A nanobody against a DUF3343 domain-containing protein

The starting design is a nanobody whose three binding loops, CDR1, CDR2 and CDR3, rest on a largely helical patch of a DUF3343 domain-containing protein from Chloroflexota. All structures and binding effects described here are computed predictions, with no measurement behind them.

Target: MESLYGVVLFHSTSHTLRAEKVLQKAGISCKLIPVPRHLSSDCGVCLRIKRADKEVVRRVLEAARLEIEGVHEI

Starting nanobody: QVQLQESGGGLVQAGGSLRLSCAKSGRTYGILAMGWFRQAPGKEREFVAAISWITDKTNYADSVKGRFTILRDKGMNTAYLQMNSLEPEDTAVYYCAASESLKLTEENFAFWGQGTQVTVSS

Predicted complex (target, then binder):
Amino acid sequence: MESLYGVVLFHSTSHTLRAEKVLQKAGISCKLIPVPRHLSSDCGVCLRIKRADKEVVRRVLEAARLEIEGVHEI
Amino acid sequence: QVQLQESGGGLVQAGGSLRLSCAKSGRTYGILAMGWFRQAPGKEREFVAAISWITDKTNYADSVKGRFTILRDKGMNTAYLQMNSLEPEDTAVYYCAASESLKLTEENFAFWGQGTQVTVSS
């Protein structure tokens, strides 16, 4: 395994902060970080998650009606 | 703001079966799990069963394992509790509950219905 993490990109800082709270309530570990330099995003912050949680994060955010810009492994 | 409505309670003889339903409405986004609790007269409320919409994992109290089954609809709107081999000790008010957590433990359920009476006669 080359990387333990992924990042979730959002359309705005507001979306990112809402998503952080949703994931925290769900019990999913995440951290607010600057978007990695090799990625392009509509805003400069994103959420770092465990790579293994990629699919469950996607489903939790979908259940919360929270649109994501993308999900990337790092 | 999420509203939970139980139905399906009633009177049944020991050995019988009953299916409870719980529909969520109102602001339901962010709900990841639903469960059932019960409270008999003079007793503290106790956990019965829970299911995650996201993982389909279930959790049951030991006292109901093998007799009760928690189910959900595909539309993620309704949870069911199929209760078989009912005993007089199952007599209680049954409450539907909902959670914004993936964890299926009692402390994570923050939203509650009004309850439905289940009475099991000898």
């Amino acid at each position: 395994m080359e990387s333990l993490y992924g990042v979730v990109l959002f359309h705005s800082t507001s979306h990112t902060l809402r998503a952080e709270k949703v994931l925290q309530k769900a019990g999913i570990s995440c951290k607010l970080i600057p978007v990695p330099r090799h990625l392009s995003s509509d805003c400069g912050v994103c959420l770092r998650i465990k790579r293994a949680d990629k699919e469950v994060v996607r489903r939790v955010l979908e259940a919360a009606r929270l649109e994501i810009e993308g999900v990337h492994e790092i | 703001q999420v509203q939970l409505q139980e139905s399906g309670g009633g009177l049944v003889q020991a050995g019988g079966s009953l299916r409870l339903s719980c529909a969520k409405s109102g602001r339901t986004y962010g709900i990841l799990a639903m469960g059932w609790f019960r409270q008999a007269p003079g007793k503290e409320r106790e956990f019965v069963a829970a299911i995650s919409w996201i993982t389909d994992k279930t959790n049951y109290a030991d006292s109901v394992k093998g007799r009760f089954t928690i189910l959900r609809d595909k539309g993620m709107n309704t949870a069911y509790l199929q209760m078989n081999s009912l005993e007089p000790e199952d007599t209680a008010v049954y409450y539907c509950a909902a959670s914004e957590s993936l964890k299926l433990t009692e402390e994570n359920f923050a939203f509650w219905g009004q309850g439905t009476q289940v009475t099991v006669s000898s």

Numbering runs sequentially along each chain, not by an antibody scheme. In CDR1, Tyr29 lies against the target's Ala64 and Arg65, Gly30 makes a backbone hydrogen bond with its Ala63, and Leu32 rests on its Ala26 and Val60. Ile54 in CDR2 meets the target's Arg59 and Val60. In CDR3, Glu100 forms a salt bridge with the target's Lys25, while Leu102 touches its Ile28 and Val60 and bonds to the backbone of its Ala26. Every substitution is in the nanobody, and each design is compared with its parent, the best so far.

What happens with Y29N, G30D and I54S together? The old residues contact the target from Arg59 and Val60 along to Ala63, Ala64 and Arg65.

Prediction: Affinity falls sharply, and no reliable pose emerges. Shrinking two large side chains to polar ones may cost packing, but the three effects cannot be separated.

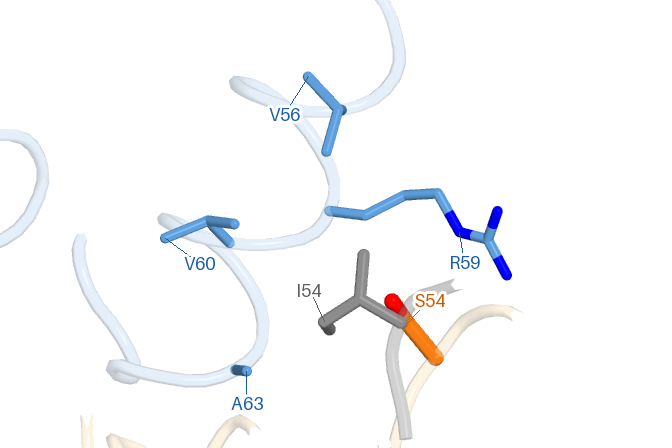
I54S, overlaid on the parent's pose near Val56, Arg59, Val60 and Ala63, with the old side chain gray, the new one orange and target residues blue. In every panel, a dashed line is a polar contact in that particular model; a bond that most other predictions lack is treated as absent in the text.

What about W53F, in CDR2? Trp53 has no consistent contact with the target.

Prediction: Affinity rises, and this design becomes the parent. Phe53 makes no steady contact either, and Gly30 loses its hydrogen bond, so the contacts do not explain the gain. The smaller ring may help the loop settle.

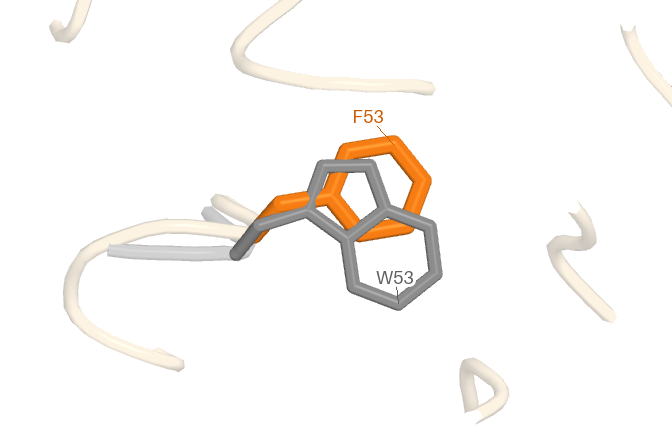
W53F, with no target residue close enough to draw.

How does L32Y fare? Leu32 sits on the target's Ala26 and Val60.

Prediction: A large fall in affinity follows. Tyr32 keeps those contacts, reaches Ala63 and hydrogen-bonds to the backbone of Val60, but the nanobody's Glu100 loses a backbone bond it has with Ala26 in the parent. The ring may be too bulky, nudging CDR3 out of place.

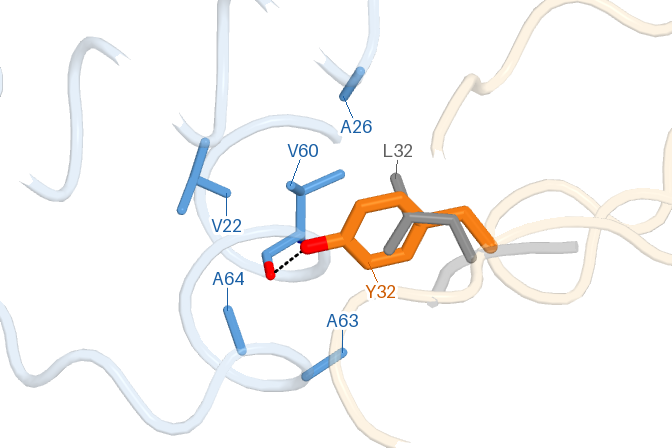
L32Y beside the target's Val22, Ala26, Val60, Ala63 and Ala64.

Suppose L32F comes with S101G? Leu32 touches the target's Ala26 and Val60, and Ser101 in CDR3 hydrogen-bonds to the backbone of Ala26.

Prediction: Affinity falls steeply. Phe32 adds contacts with the target's Val22 and Ala63, but Gly101 only grazes Lys25 and Ala26, and Glu100 loses its backbone bond. Either the ring's bulk or the missing serine hydroxyl could be responsible.

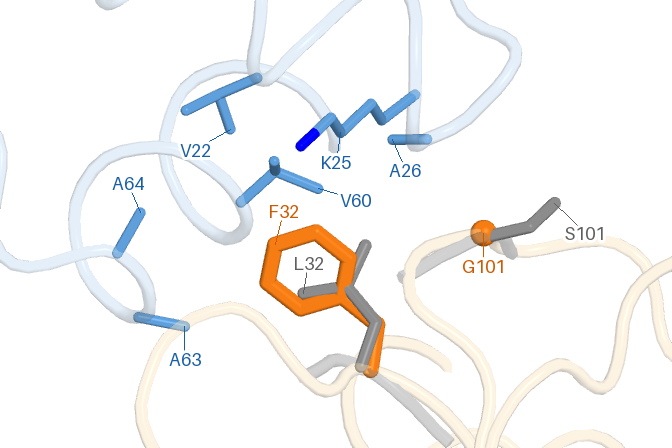
L32F and S101G near the target's Val22, Lys25, Ala26, Val60 and Ala63.

What do Y29E, E100M and A110D do? In the parent, Tyr29 lies on the target's Ala64 and Arg65 and hydrogen-bonds to the latter. Glu100 pairs with Lys25 and bonds to Ala26, while Ala110 in CDR3 has no regular partner.

Prediction: Affinity rises, and all three are carried forward. Glu29 and Met100 keep the packing of their predecessors without the polar bonds, and Asp110 finds no steady contact. Gly30 regains its bond to the target's Ala63, and Leu102 now leans on Ala26. Glutamate may suit the positive charge of Arg65, and methionine the hydrocarbon stem of Lys25, though no single substitution can claim the gain.

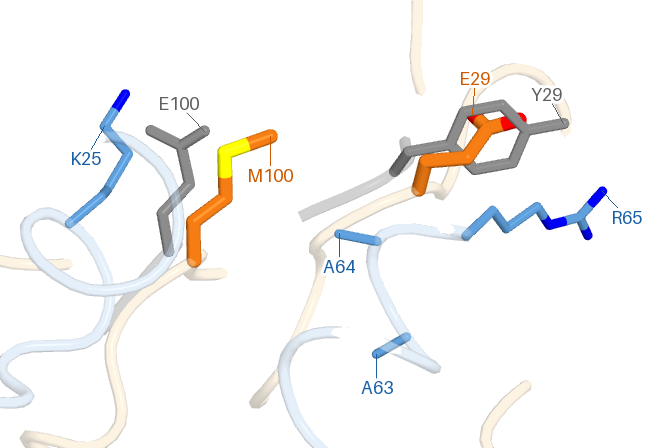
Y29E and E100M with the target's Lys25, Ala63, Ala64 and Arg65.

And L32F alone, in this parent? Leu32 still rests on the target's Ala26 and Val60.

Prediction: Affinity falls a long way. Phe32 again extends to Val22 and Ala63, while Gly30 loses its backbone bond. Both aromatic residues tried here add contacts yet disturb a hydrogen bond elsewhere, which suggests that a ring does not fit the available space.

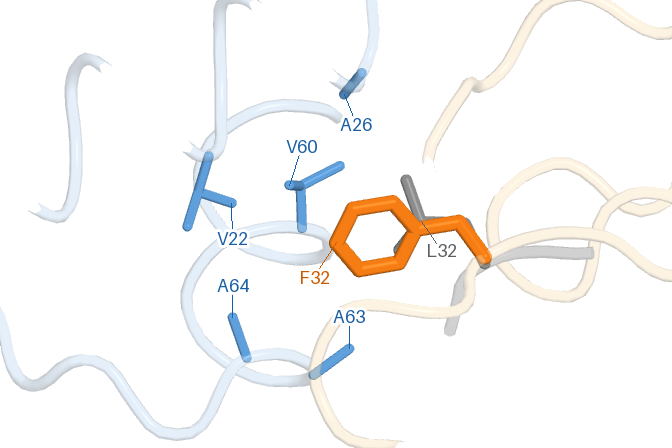
L32F among the target's Val22, Ala26, Val60, Ala63 and Ala64.

Does N108F matter? Asn108, in CDR3, has no lasting contact with the target.

Prediction: Affinity is essentially unchanged, and the parent stays. Phe108 also stays clear of the target, probably explaining the indifference, although Leu102 picks up a contact with the target's Val56.

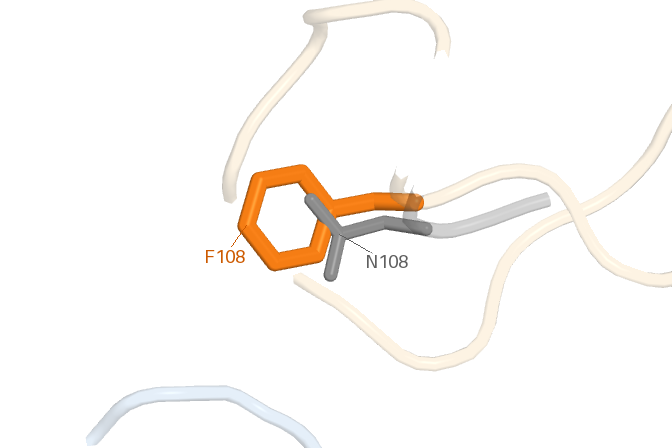
N108F, with no target residue within drawing range.

What comes of L32I, I54K and M100L? Leu32 and Ile54 share the target's Val60, Ile54 also holds Arg59, and Met100 lies along Lys25.

Prediction: Affinity falls heavily, leaving no trustworthy pose. Lysine at 54 would bring a positive charge beside the target's Arg59, a plausible cause that this combination cannot isolate.

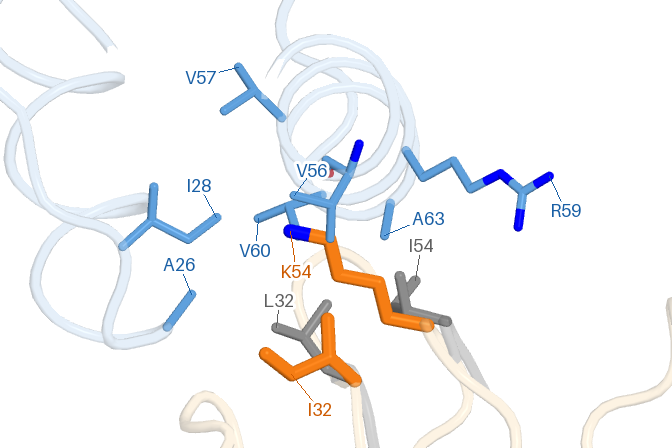
I54K and L32I, overlaid on the parent's pose near the target's Ala26, Ile28, Val56, Arg59 and Val60.

How about G30E, L32V and L102K? Gly30 bonds to the target's Ala63, Leu32 touches Ala26 and Val60, and Leu102 covers Ala26, Ile28 and Val60.

Prediction: There is a steep fall in affinity, and the binding position becomes uncertain. Burying lysine against nonpolar residues is likely to be costly, though the other substitutions may contribute.

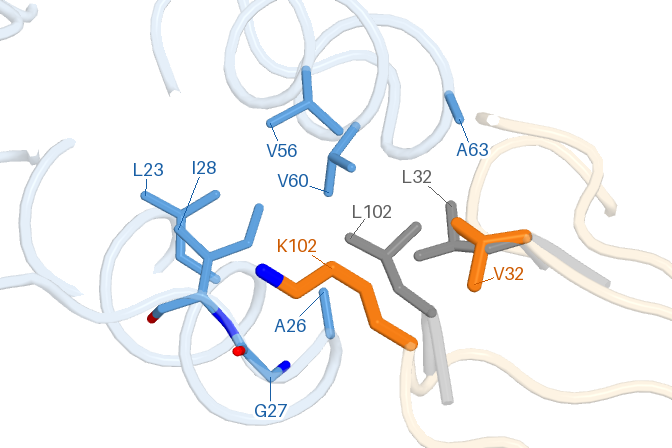
L102K and L32V, overlaid on the parent's pose near the target's Ala26, Ile28, Val56, Val60 and Ala63.

Where do G30Y, S101T and L102I lead? Gly30 and Leu102 make backbone bonds to the target's Ala63 and Ala26, respectively, and Ser101 now just brushes Lys25 and Ala26.

Prediction: Affinity falls sharply, without a dependable pose. Tyrosine may crowd the close approach that glycine permits. Threonine and isoleucine branch next to the backbone and could also distort CDR3.

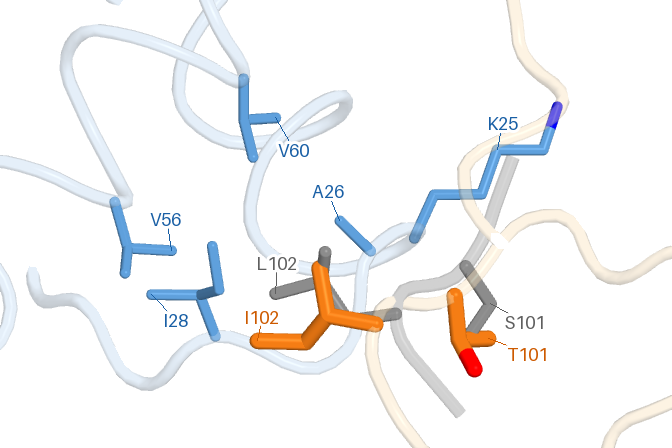
L102I and S101T beside the target's Lys25, Ala26, Ile28, Val56 and Val60.

What is the effect of K103L? Lys103, in CDR3, only skims the target's Ala26.

Prediction: Affinity falls, and the parent is kept. Leu103 makes the same faint contact, so the interface offers no clear explanation. A largely exposed position may simply prefer a charged side chain.

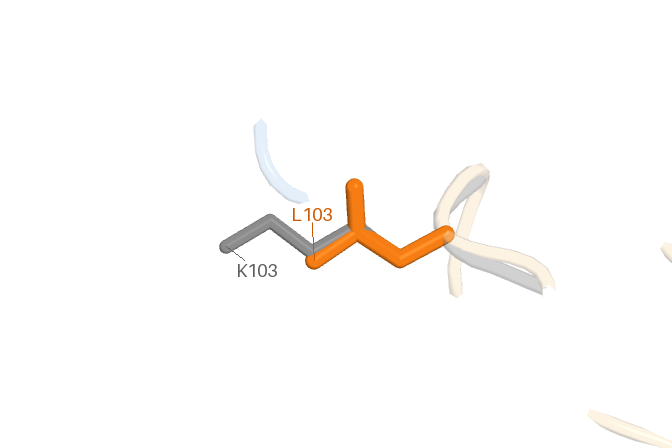
K103L, with no target residue near enough to show.

What if L32I is paired with D110E? Leu32 lies against the target's Ala26 and Val60, and Asp110 has no steady partner.

Prediction: Affinity rises, making this the new parent. Ile32 touches Ala26, Val60 and Ala63 only lightly, while Glu110 forms a salt bridge with the target's Lys25. Glutamate's extra methylene probably supplies the reach, although the two substitutions share the credit. Isoleucine at 32 is evidently acceptable in this setting.

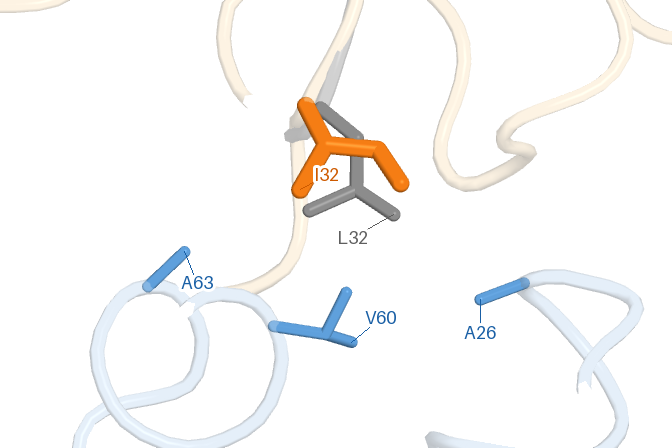
L32I next to the target's Ala26, Val60 and Ala63.

How do G30Y, I54V and S101T fare together? Gly30 bonds to the target's Ala63, Ile54 sits on Arg59 and Val60, and Ser101 grazes Lys25 and Ala26.

Prediction: Affinity falls far below the parent's, and no clear pose forms. G30Y and S101T have now appeared in two such designs, casting suspicion on that pair, but valine may also thin the packing at 54.

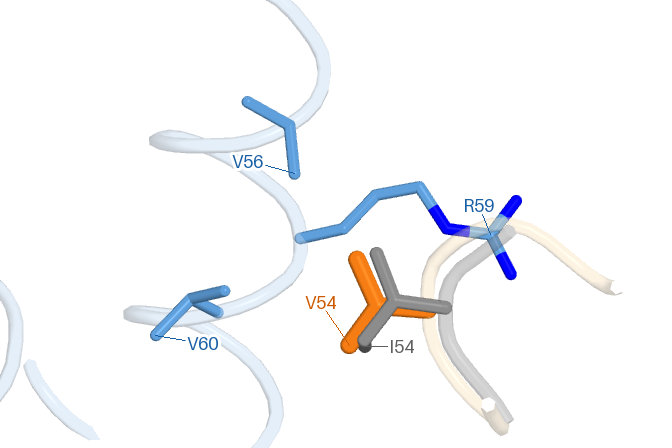
I54V with the target's Val56, Arg59 and Val60.

What about I32A, I54V and L102I? Ile32 lightly touches the target's Ala26, Val60 and Ala63, Ile54 covers Arg59 and Val60, and Leu102 rests on Ile28 and bonds to Ala26.

Prediction: The fall in affinity is large, and the nanobody cannot be placed reliably. All three side chains remain nonpolar, so size and shape probably matter as well as hydrophobicity.

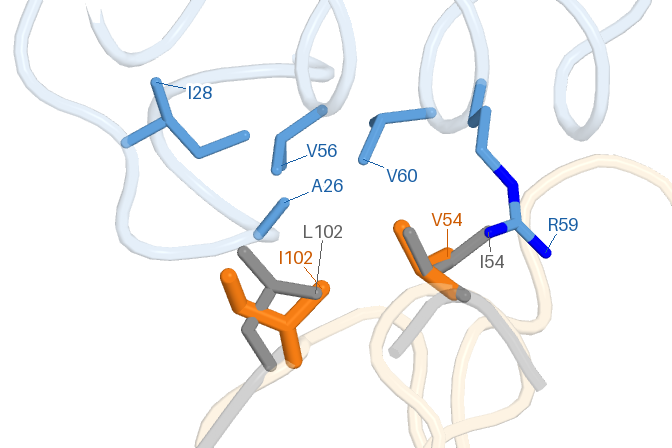
I54V and L102I near the target's Ala26, Ile28, Val56, Arg59 and Val60.

What does L102K do by itself? Leu102 lies against the target's Ile28, with its backbone bonded to that of Ala26.

Prediction: Affinity falls sharply, and this one substitution is enough to leave the pose unresolved. The nonpolar surface around Ile28 probably offers nothing to compensate for stripping water from lysine's charge.

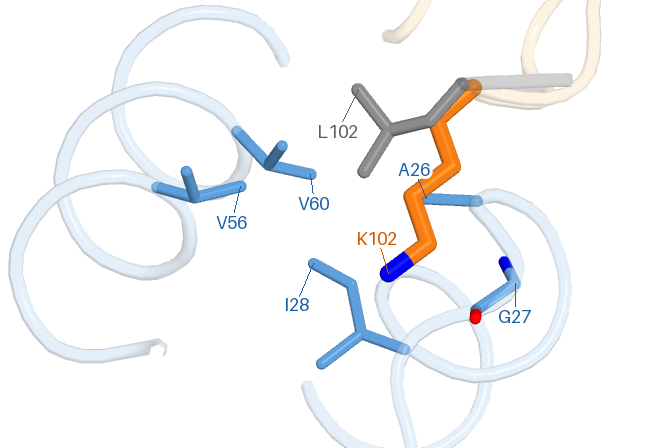
L102K, overlaid on the parent's pose beside the target's Ala26, Gly27, Ile28, Val56 and Val60.

Suppose the substitutions are E29V and I54E? Glu29 rests on the target's Ala64 and Arg65, and Ile54 on Arg59 and Val60.

Prediction: Affinity falls greatly, with no convincing pose. Although glutamate could in principle pair with Arg59, it is a poor match for Val60. Shortening residue 29 may hurt too.

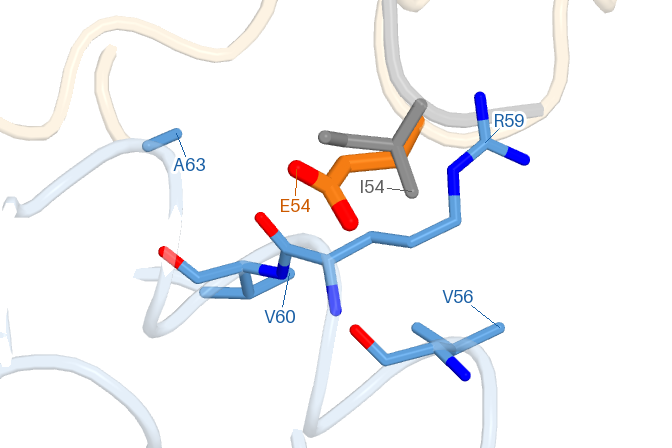
I54E, overlaid on the parent's pose near the target's Val56, Arg59, Val60 and Ala63.

How does S101D compare? Ser101 makes only glancing contact with the target's Lys25 and Ala26.

Prediction: Affinity falls. Asp101 grazes the same residues and Gly27, but forms no salt bridge with Lys25. Its charge may sit unfavorably close to the target's backbone carbonyls.

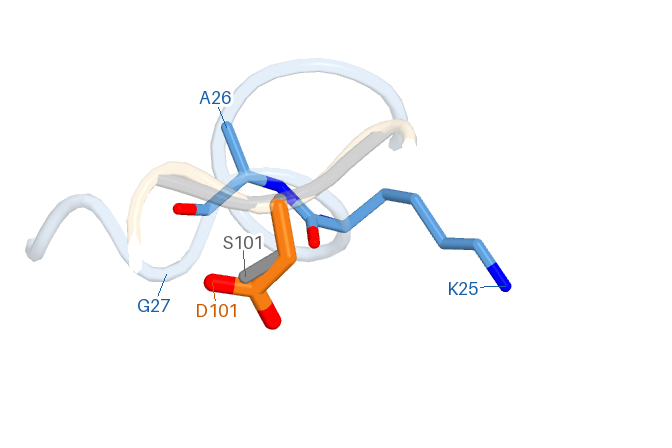
S101D beside the target's Lys25, Ala26 and Gly27.

What happens with E110L? Glu110 forms the salt bridge to the target's Lys25.

Prediction: The design falls in affinity. Leu110 has no steady contact with the target, which supports the inference that the charge pair contributes.

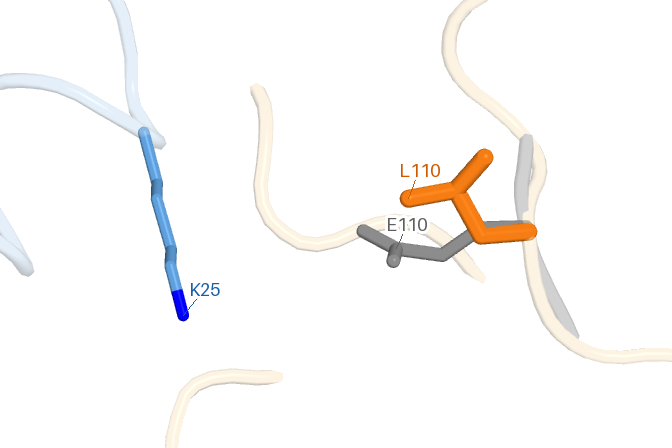
E110L and the target's Lys25.

And what of I54R? Ile54 lies against the target's Arg59 and Val60, and its backbone hydrogen-bonds to Arg59.

Prediction: Affinity falls steeply, and no well-defined pose remains. Arginine probably both repels Arg59 and fits poorly over Val60, consistent with a need for a nonpolar side chain here.

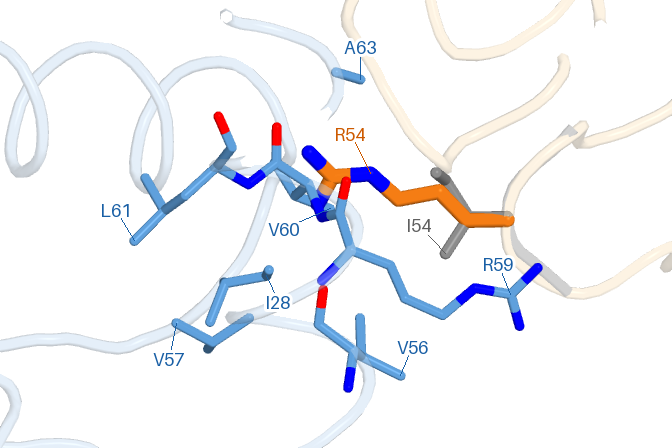
I54R, overlaid on the parent's pose among the target's Ile28, Val56, Arg59, Val60 and Ala63.

The best design overall is therefore the one made with L32I and D110E. Relative to the start it carries Y29E, L32I, W53F, E100M and A110E. Its predicted affinity is far higher, and its interface is modelled with confidence.

Final nanobody: QVQLQESGGGLVQAGGSLRLSCAKSGRTEGIIAMGWFRQAPGKEREFVAAISFITDKTNYADSVKGRFTILRDKGMNTAYLQMNSLEPEDTAVYYCAASMSLKLTEENFEFWGQGTQVTVSS

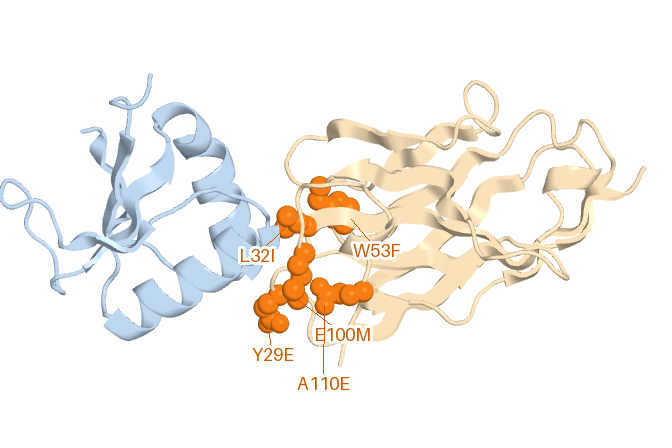
The final complex, with the target pale blue, the nanobody pale orange and side chains that differ from the start as orange spheres.

What does this target want from a binder? The predictions favor well-fitted aliphatic side chains over its nonpolar patch: Ile54 on the target's Arg59 and Val60, and Leu102 on its Ile28, each also making a backbone hydrogen bond. At the edges, they favor Glu29 against the target's Ala64 and Arg65, Gly30 close to Ala63, and Met100 alongside Lys25, with Glu110 supplying the opposite charge. The support for residues 29, 30 and 100 comes only from combined substitutions. Position 32 accepts leucine or isoleucine, and phenylalanine is preferred to tryptophan at 53, away from direct contact.

The predictions argue strongly against aromatic rings at 32 and positive charge at 54 or 102, and less strongly against aspartate at 101 and leucine at 103 or 110. Extra contacts alone do not raise predicted affinity here, and side chains that leave the surrounding loops room to sit appear to serve better.